Interviewer: The target is a carrier domain-containing protein from Gammaproteobacteria, possibly just one domain of it: MSERTEVLSALEDIFDDVFMDADVSFSDSLSSDDIEEWDSLAQIRLLTTIEKHFSIQFEIEQIDQLKSVSSLVDAILAKMA

The starting design is a 94-residue minibinder: SSEFEEEEEEEEEEEILEERELYMAVFETLERFFRSIEERGASKVLISLLEKFLREYKKELKKARKETLPPDEVEKRIEVIEKIEEKLEKIKAQ

The predicted pose of the binder on its target:
């Protein structure tokens, strides 16, 4: 099982917790445009949860680029390397 | 009280603690972003992004259940946030 697949699986669980009421299917292409609940506060909650789960820290310069599942996965993998 | 009521109260207390910890973790993340800006500087765009997050977090603090964040704790956190906002305005003016 690839490291990317493991990150995607963990991220799906995190999305389910953060966006419990959203009726959207999790996928690599999912973005904040697809989820109304993914507002500014949800973004910080999501990133904080990701940081704790993977033991990484994002920089504020990255935040505006981290608004899709694929971008989150890429950033997580880059921080883990 | 009955055993049923004790178990429900313990579960509610655990939920309250988890919510409180999430509020604290989010606050710590925002403070970390601010300290990064203090140390390295940032563009007006990045400062405005942090200001947006702080504004949204203040709104969420005001909605917090009293059991999760008592009003005096909410007031103290808002005061810290407002001091951060003042410092960000000074950095933007430089």
């Amino acid at each position: 099982m690839s490291e990317r697949t493991e990150v995607l699986s963990a991220l799906e669980d995190i999305f389910d917790d953060v966006f419990m009421d959203a009726d959207v299917s999790f996928s690599d292409s999912l973005s904040s445009d697809d989820i109304e609940e993914w507002d500014s506060l949800a973004q910080i909650r999501l990133l904080t949860t990701i940081e704790k789960h993977f033991s990484i820290q994002f920089e504020i310069e990255q935040i505006d680029q981290l608004k899709s599942v694929s971008s989150l996965v890429d950033a997580i993998l880059a921080k883990m390397a | 009280s009955s055993e049923f009521e004790e178990e429900e109260e313990e579960e509610e207390e655990e939920e309250i603690l988890e919510e409180r910890e999430l509020y604290m973790a989010v606050f710590e993340t925002l403070e970390r972003f601010f300290r990064s800006i203090e140390e390295r500087g940032a563009s007006k765009v990045l400062i405005s992004l942090l200001e947006k997050f702080l504004r949204e977090y203040k709104k969420e603090l005001k909605k917090a259940r009293k059991e999760t964040l008592p009003p005096d704790e909410v007031e103290k956190r808002i005061e810290v946030i407002e001091k951060i906002e003042e410092k960000l305005e000074k950095i933007k003016a430089q």

Where do they meet?

Designer: On a mostly helical patch of the target, where Leu41, Ile44, Ile60 and Ile63 offer hydrophobic surface beside polar Thr48, Glu51, Glu59 and Glu61. From the binder's first helix, Val26, Leu30 and Phe33 cover isoleucines, while Arg32 and Arg40 pair with glutamates. Its second helix adds Leu46, Leu49 and Phe53. Every structure and binding outcome here is computed, not measured.

Interviewer: Each mutant is compared with the parent, the best design so far. What does Thr29→Phe do in the binder's first helix?

Designer: Predicted binding is reduced. The ring reaches the target's Ile44, Thr48, Glu51 and Ile63, but cannot replace threonine's hydrogen bond to Thr48. Binder Arg40 also loses its salt bridge to target Glu59. The added surface apparently fails to repay those polar losses.

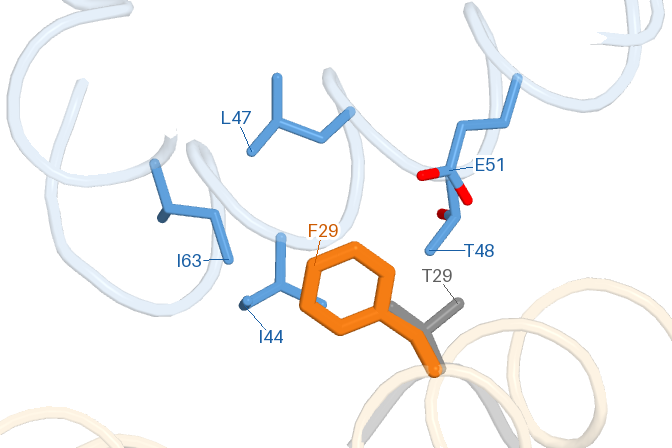
Thr29→Phe near target Ile44, Thr48, Glu51 and Ile63, with the old side chain gray, the new one orange and target residues blue. Throughout, dashed lines are the polar contacts of just the one model drawn; some don't hold up in repeat predictions, and the text doesn't count them.

Interviewer: And Leu50→Trp, in the second helix?

Designer: That is a predicted loss. Leucine only grazes target Ile60, whereas tryptophan lies against Ile60 and Ile63. However, binder Val26, Leu49 and Lys52 lose contact with target Ile44, Ile63 and Ser40, respectively, suggesting that the bulky ring displaces its neighbors.

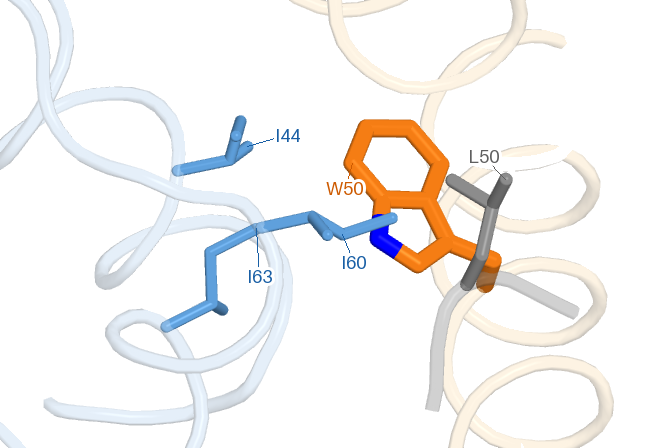
Leu50→Trp with target Ile44, Ile60 and Ile63.

Interviewer: What about Phe33→Leu, in the first helix?

Designer: It is computed to be strongly unfavorable. Phenylalanine spans the target's Ile60 and Ile63; leucine reaches only Ile60, and binder Leu49 leaves Ile63 too. Hydrophobicity alone seems insufficient here.

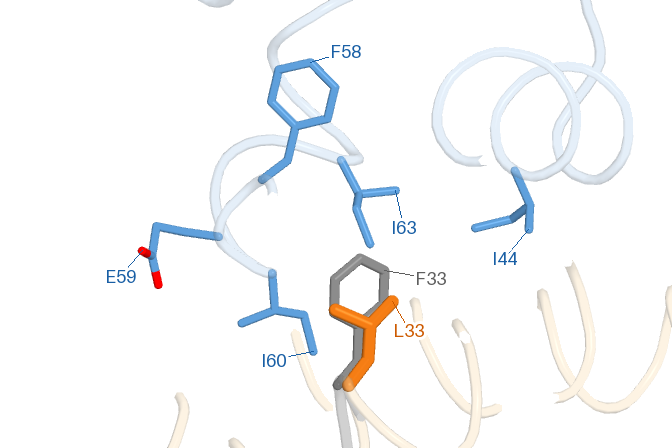
Phe33→Leu with target Ile44, Ile60 and Ile63.

Interviewer: How does Tyr57→Leu fare in the second helix?

Designer: Predicted binding is essentially unchanged. Either side chain merely brushes target Leu41, so there is probably little at stake.

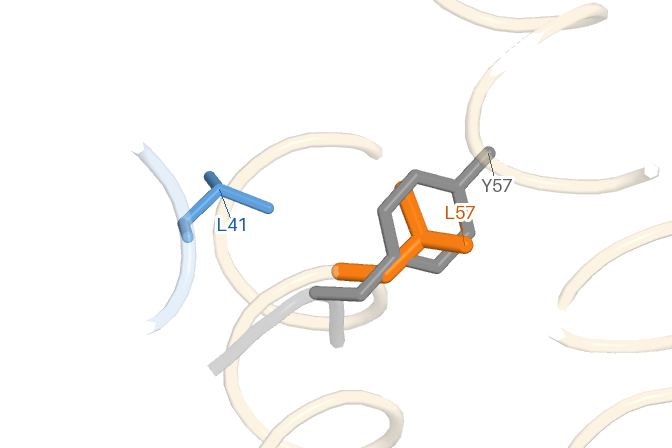
Tyr57→Leu beside target Leu41.

Interviewer: And Phe33→Val?

Designer: The predicted loss is large. The mutant has no reliable bound arrangement, so its contacts cannot be interpreted. Valine is plausibly too short to bridge target Ile60 and Ile63 as the ring does.

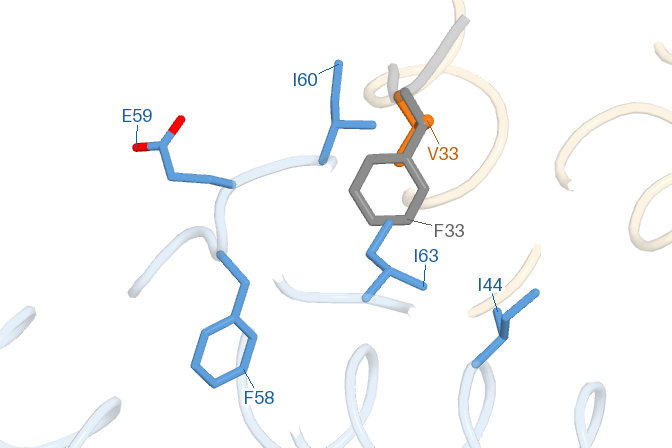
Phe33→Val with target Ile44, Ile60 and Ile63.

Interviewer: What happens with Ala25→His, in the first helix?

Designer: Predicted binding stays about level. Alanine scarcely reaches target Thr48, and histidine extends to target Lys52, but that peripheral contact seems to add little.

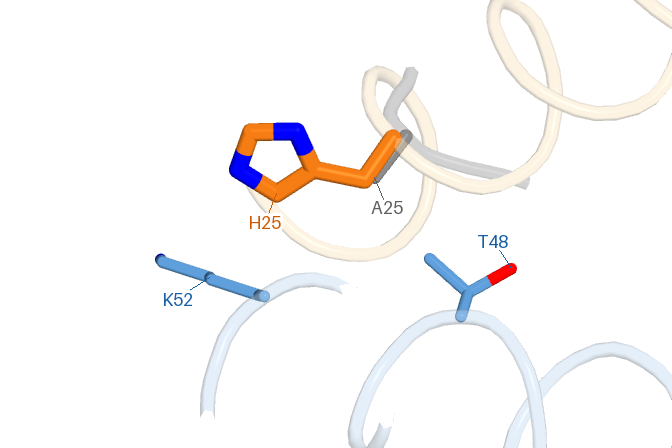
Ala25→His with target Thr48 and Lys52.

Interviewer: Further along that helix, Ile37→Asp?

Designer: It is predicted to weaken binding sharply. Isoleucine makes only glancing contact with target Ile60, and the mutant cannot be placed with confidence. A likely explanation is that aspartate brings negative charge beside hydrophobic Ile60 and the target's acidic Glu59 and Glu61.

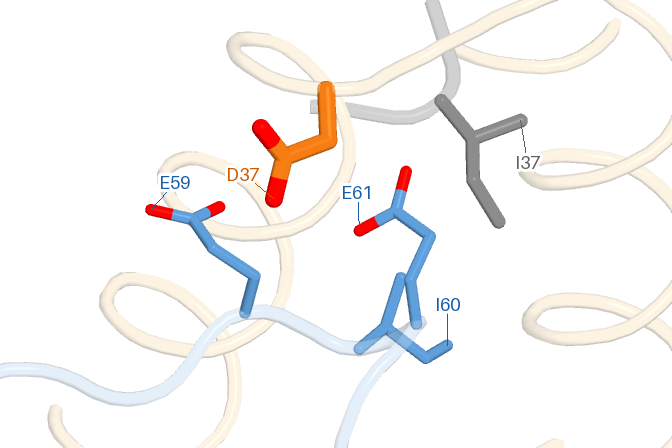
Ile37→Asp, overlaid on the parent's pose, with target Glu59, Ile60 and Glu61.

Interviewer: What does Phe33→Tyr do?

Designer: It is computed to be roughly neutral. Tyrosine keeps the contacts with target Ile60 and Ile63. Set beside leucine and valine, this suggests that the aromatic ring matters and an added hydroxyl is tolerated.

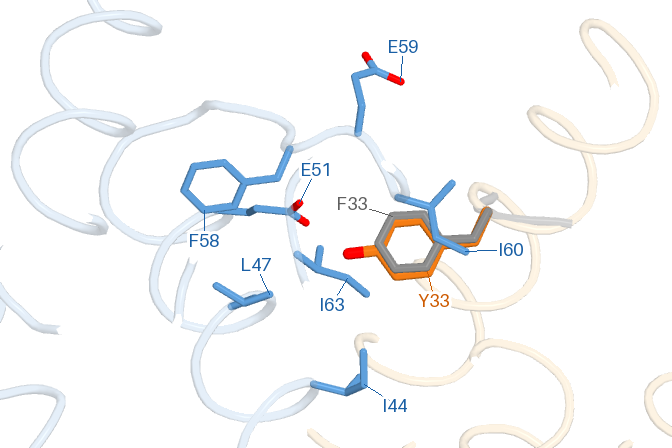
Phe33→Tyr with target Ile44, Glu51, Ile60 and Ile63.

Interviewer: And Ala25→Leu?

Designer: Predicted binding hardly moves. Leucine makes fuller contact with target Thr48 than alanine does, yet, like histidine, brings no clear benefit. The starting design is still the parent.

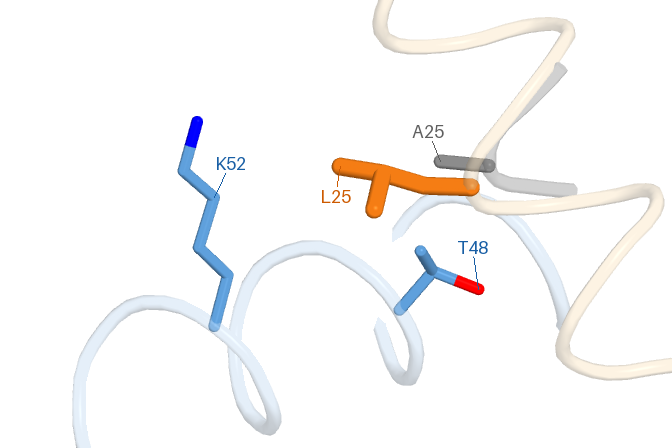
Ala25→Leu with target Thr48 and Lys52.

Interviewer: What about its neighbor, Val26→Ile?

Designer: That gives a predicted gain. Isoleucine retains valine's contacts with target Ile44 and Arg45 and also reaches Thr48. The extra carbon probably fills a little space while preserving the branched shape. This mutant becomes the parent.

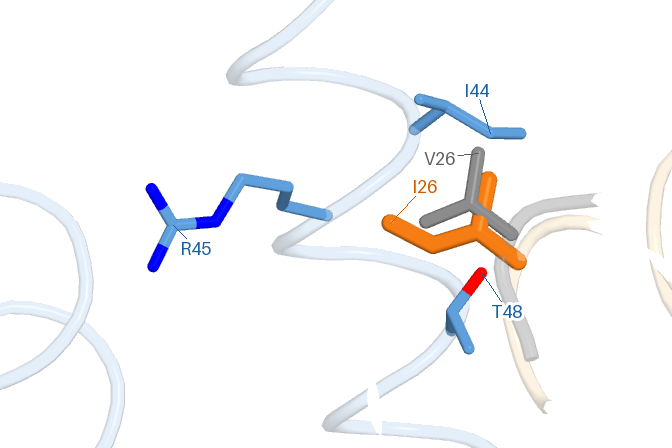
Val26→Ile with target Ile44, Arg45 and Thr48.

Interviewer: With Ile26 in place, how does Thr29→Phe fare?

Designer: Predicted binding is greatly reduced. In this parent, threonine hydrogen-bonds to target Thr48 and Glu51. The ring touches both, plus Leu47 and Ile63, but has no hydroxyl to offer. Binder Ile26 and Leu30 also lose target Arg45 and Ile44, respectively, which hints at crowding.

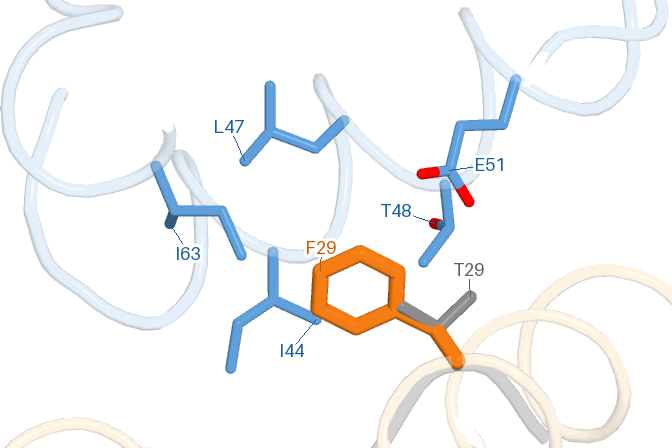
Thr29→Phe with target Leu47, Thr48, Glu51 and Ile63.

Interviewer: And Phe33→Gln?

Designer: It brings a large predicted loss. Phenylalanine here contacts target Glu59, Ile60 and Ile63. Glutamine keeps both isoleucines and adds hydrogen bonds to the backbone of target Phe58 and Ile60, while binder Arg40 loses its salt bridge to target Glu61. A flexible amide seems a poor replacement for a broad nonpolar ring, even with hydrogen-bond partners.

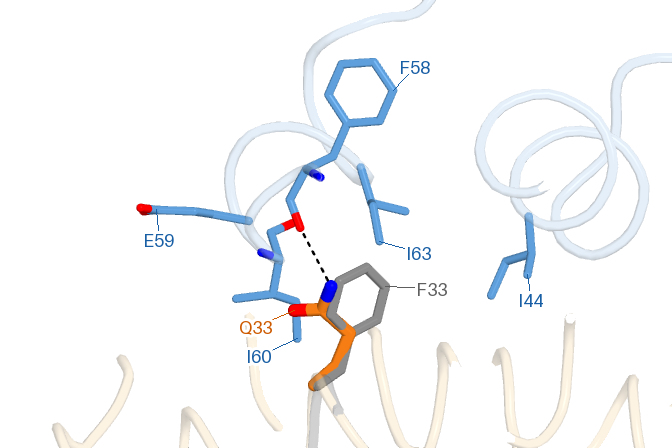
Phe33→Gln with target Phe58, Glu59, Ile60 and Ile63.

Interviewer: What does Phe33→Leu do in this parent?

Designer: It is again computed to be strongly unfavorable. Leucine holds only target Ile60, giving up Glu59 and Ile63. The binder shifts, and its Thr29 loses the hydrogen bond to target Thr48, so the ring may help position the whole helix.

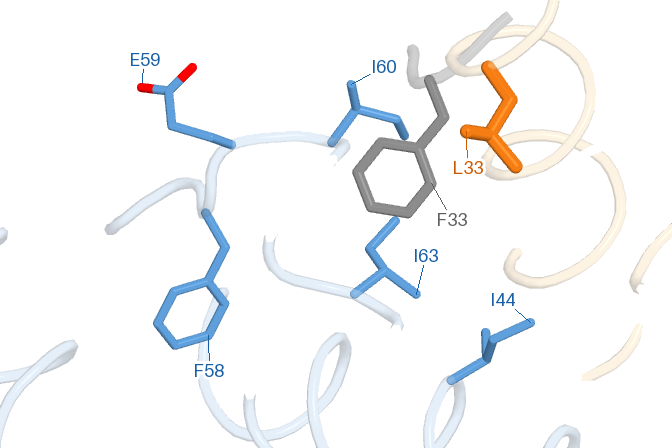
Phe33→Leu with target Glu59, Ile60 and Ile63.

Interviewer: In the second helix, what about Glu60→Lys?

Designer: It is predicted to weaken binding. Both side chains rest against target Leu41, so that contact doesn't explain it. Elsewhere, binder Ile26 loses target Thr48, and binder Thr29 loses its hydrogen bond to Glu51. The charge reversal could be responsible, but that is uncertain.

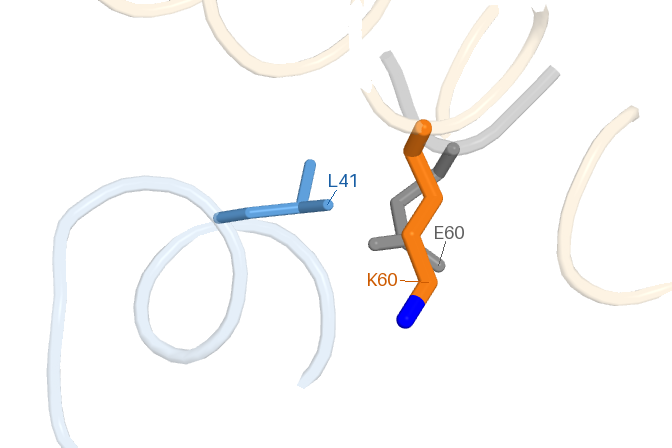
Glu60→Lys beside target Leu41.

Interviewer: And Phe53→Ile, in the same helix?

Designer: Predicted binding is improved. Isoleucine meets the same target residues as phenylalanine: Ser40, Ile44 and Ile63. Binder Leu22, Phe33 and Ile37 gain contacts with target Arg45, Ile44 and Ile60, respectively, although others lapse, including binder Ile26 with Ile44. The smaller side chain may let the surfaces settle together better. This mutant, carrying Ile26 and Ile53, becomes the parent.

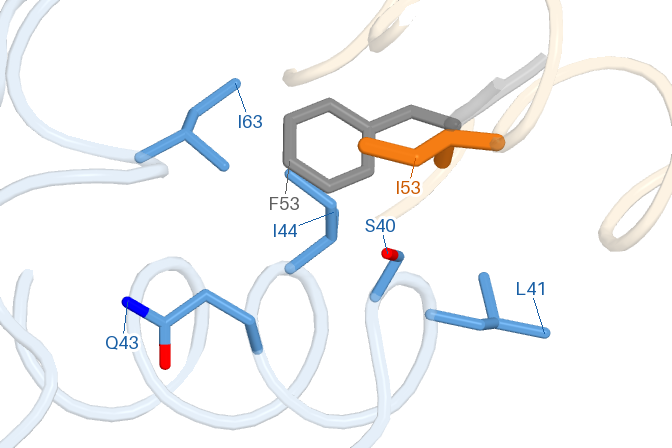
Phe53→Ile with target Ser40, Ile44 and Ile63.

Interviewer: How does Thr29→Phe fare alongside those substitutions?

Designer: It is computed to be unfavorable. The ring contacts target Ile44, Leu47, Thr48, Glu51 and Ile63, but the hydrogen bond to Thr48 disappears. Binder Phe33 also loses target Ile44 and Glu59, and binder Ile37 loses Ile60. In each parent, the ring seems to win contacts at other residues' expense.

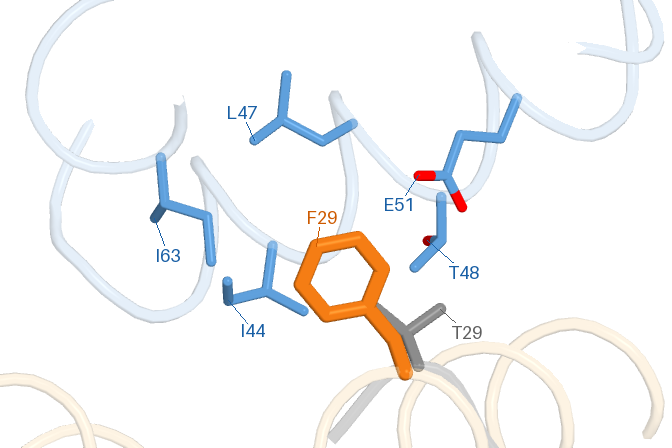
Thr29→Phe with target Ile44, Leu47, Thr48, Glu51 and Ile63.

Interviewer: Which design comes out best overall?

Designer: The one combining Val26→Ile and Phe53→Ile. Its predicted binding is much better than the starting design's, and its interface is modelled with confidence. Its sequence is: SSEFEEEEEEEEEEEILEERELYMAIFETLERFFRSIEERGASKVLISLLEKILREYKKELKKARKETLPPDEVEKRIEVIEKIEEKLEKIKAQ

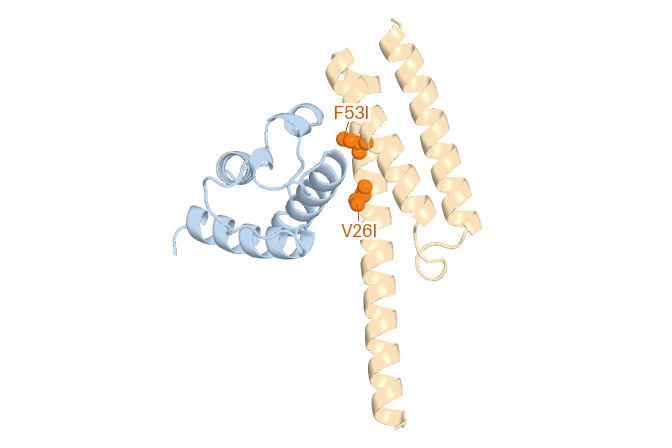
The final complex, with the target pale blue, the binder pale orange and the side chains that differ from the start as orange spheres.

Interviewer: So what does this target want from a binder?

Designer: The predictions favor a closely fitted hydrophobic center with polar contacts around it. Binder position 33 calls for an aromatic ring, phenylalanine or tyrosine, over target Ile60 and Ile63. Isoleucine is favored at binder position 26, by target Arg45, and at 53, against target Ser40, Ile44 and Ile63. Position 29 does better with threonine, hydrogen-bonded to target Thr48, than with phenylalanine.

The binder's Leu30, Leu46 and Leu49 complete the hydrophobic surface, and its Arg32 and Arg40 form salt bridges with the target's glutamates, though none of these is tested by substitution. Binder positions 25 and 57 appear tolerant.

The predictions argue against losing the ring at binder position 33, adding large rings at 29 or 50, and placing aspartate at 37 or lysine at 60. Extra contacts seem to help only when they suit the surrounding fit.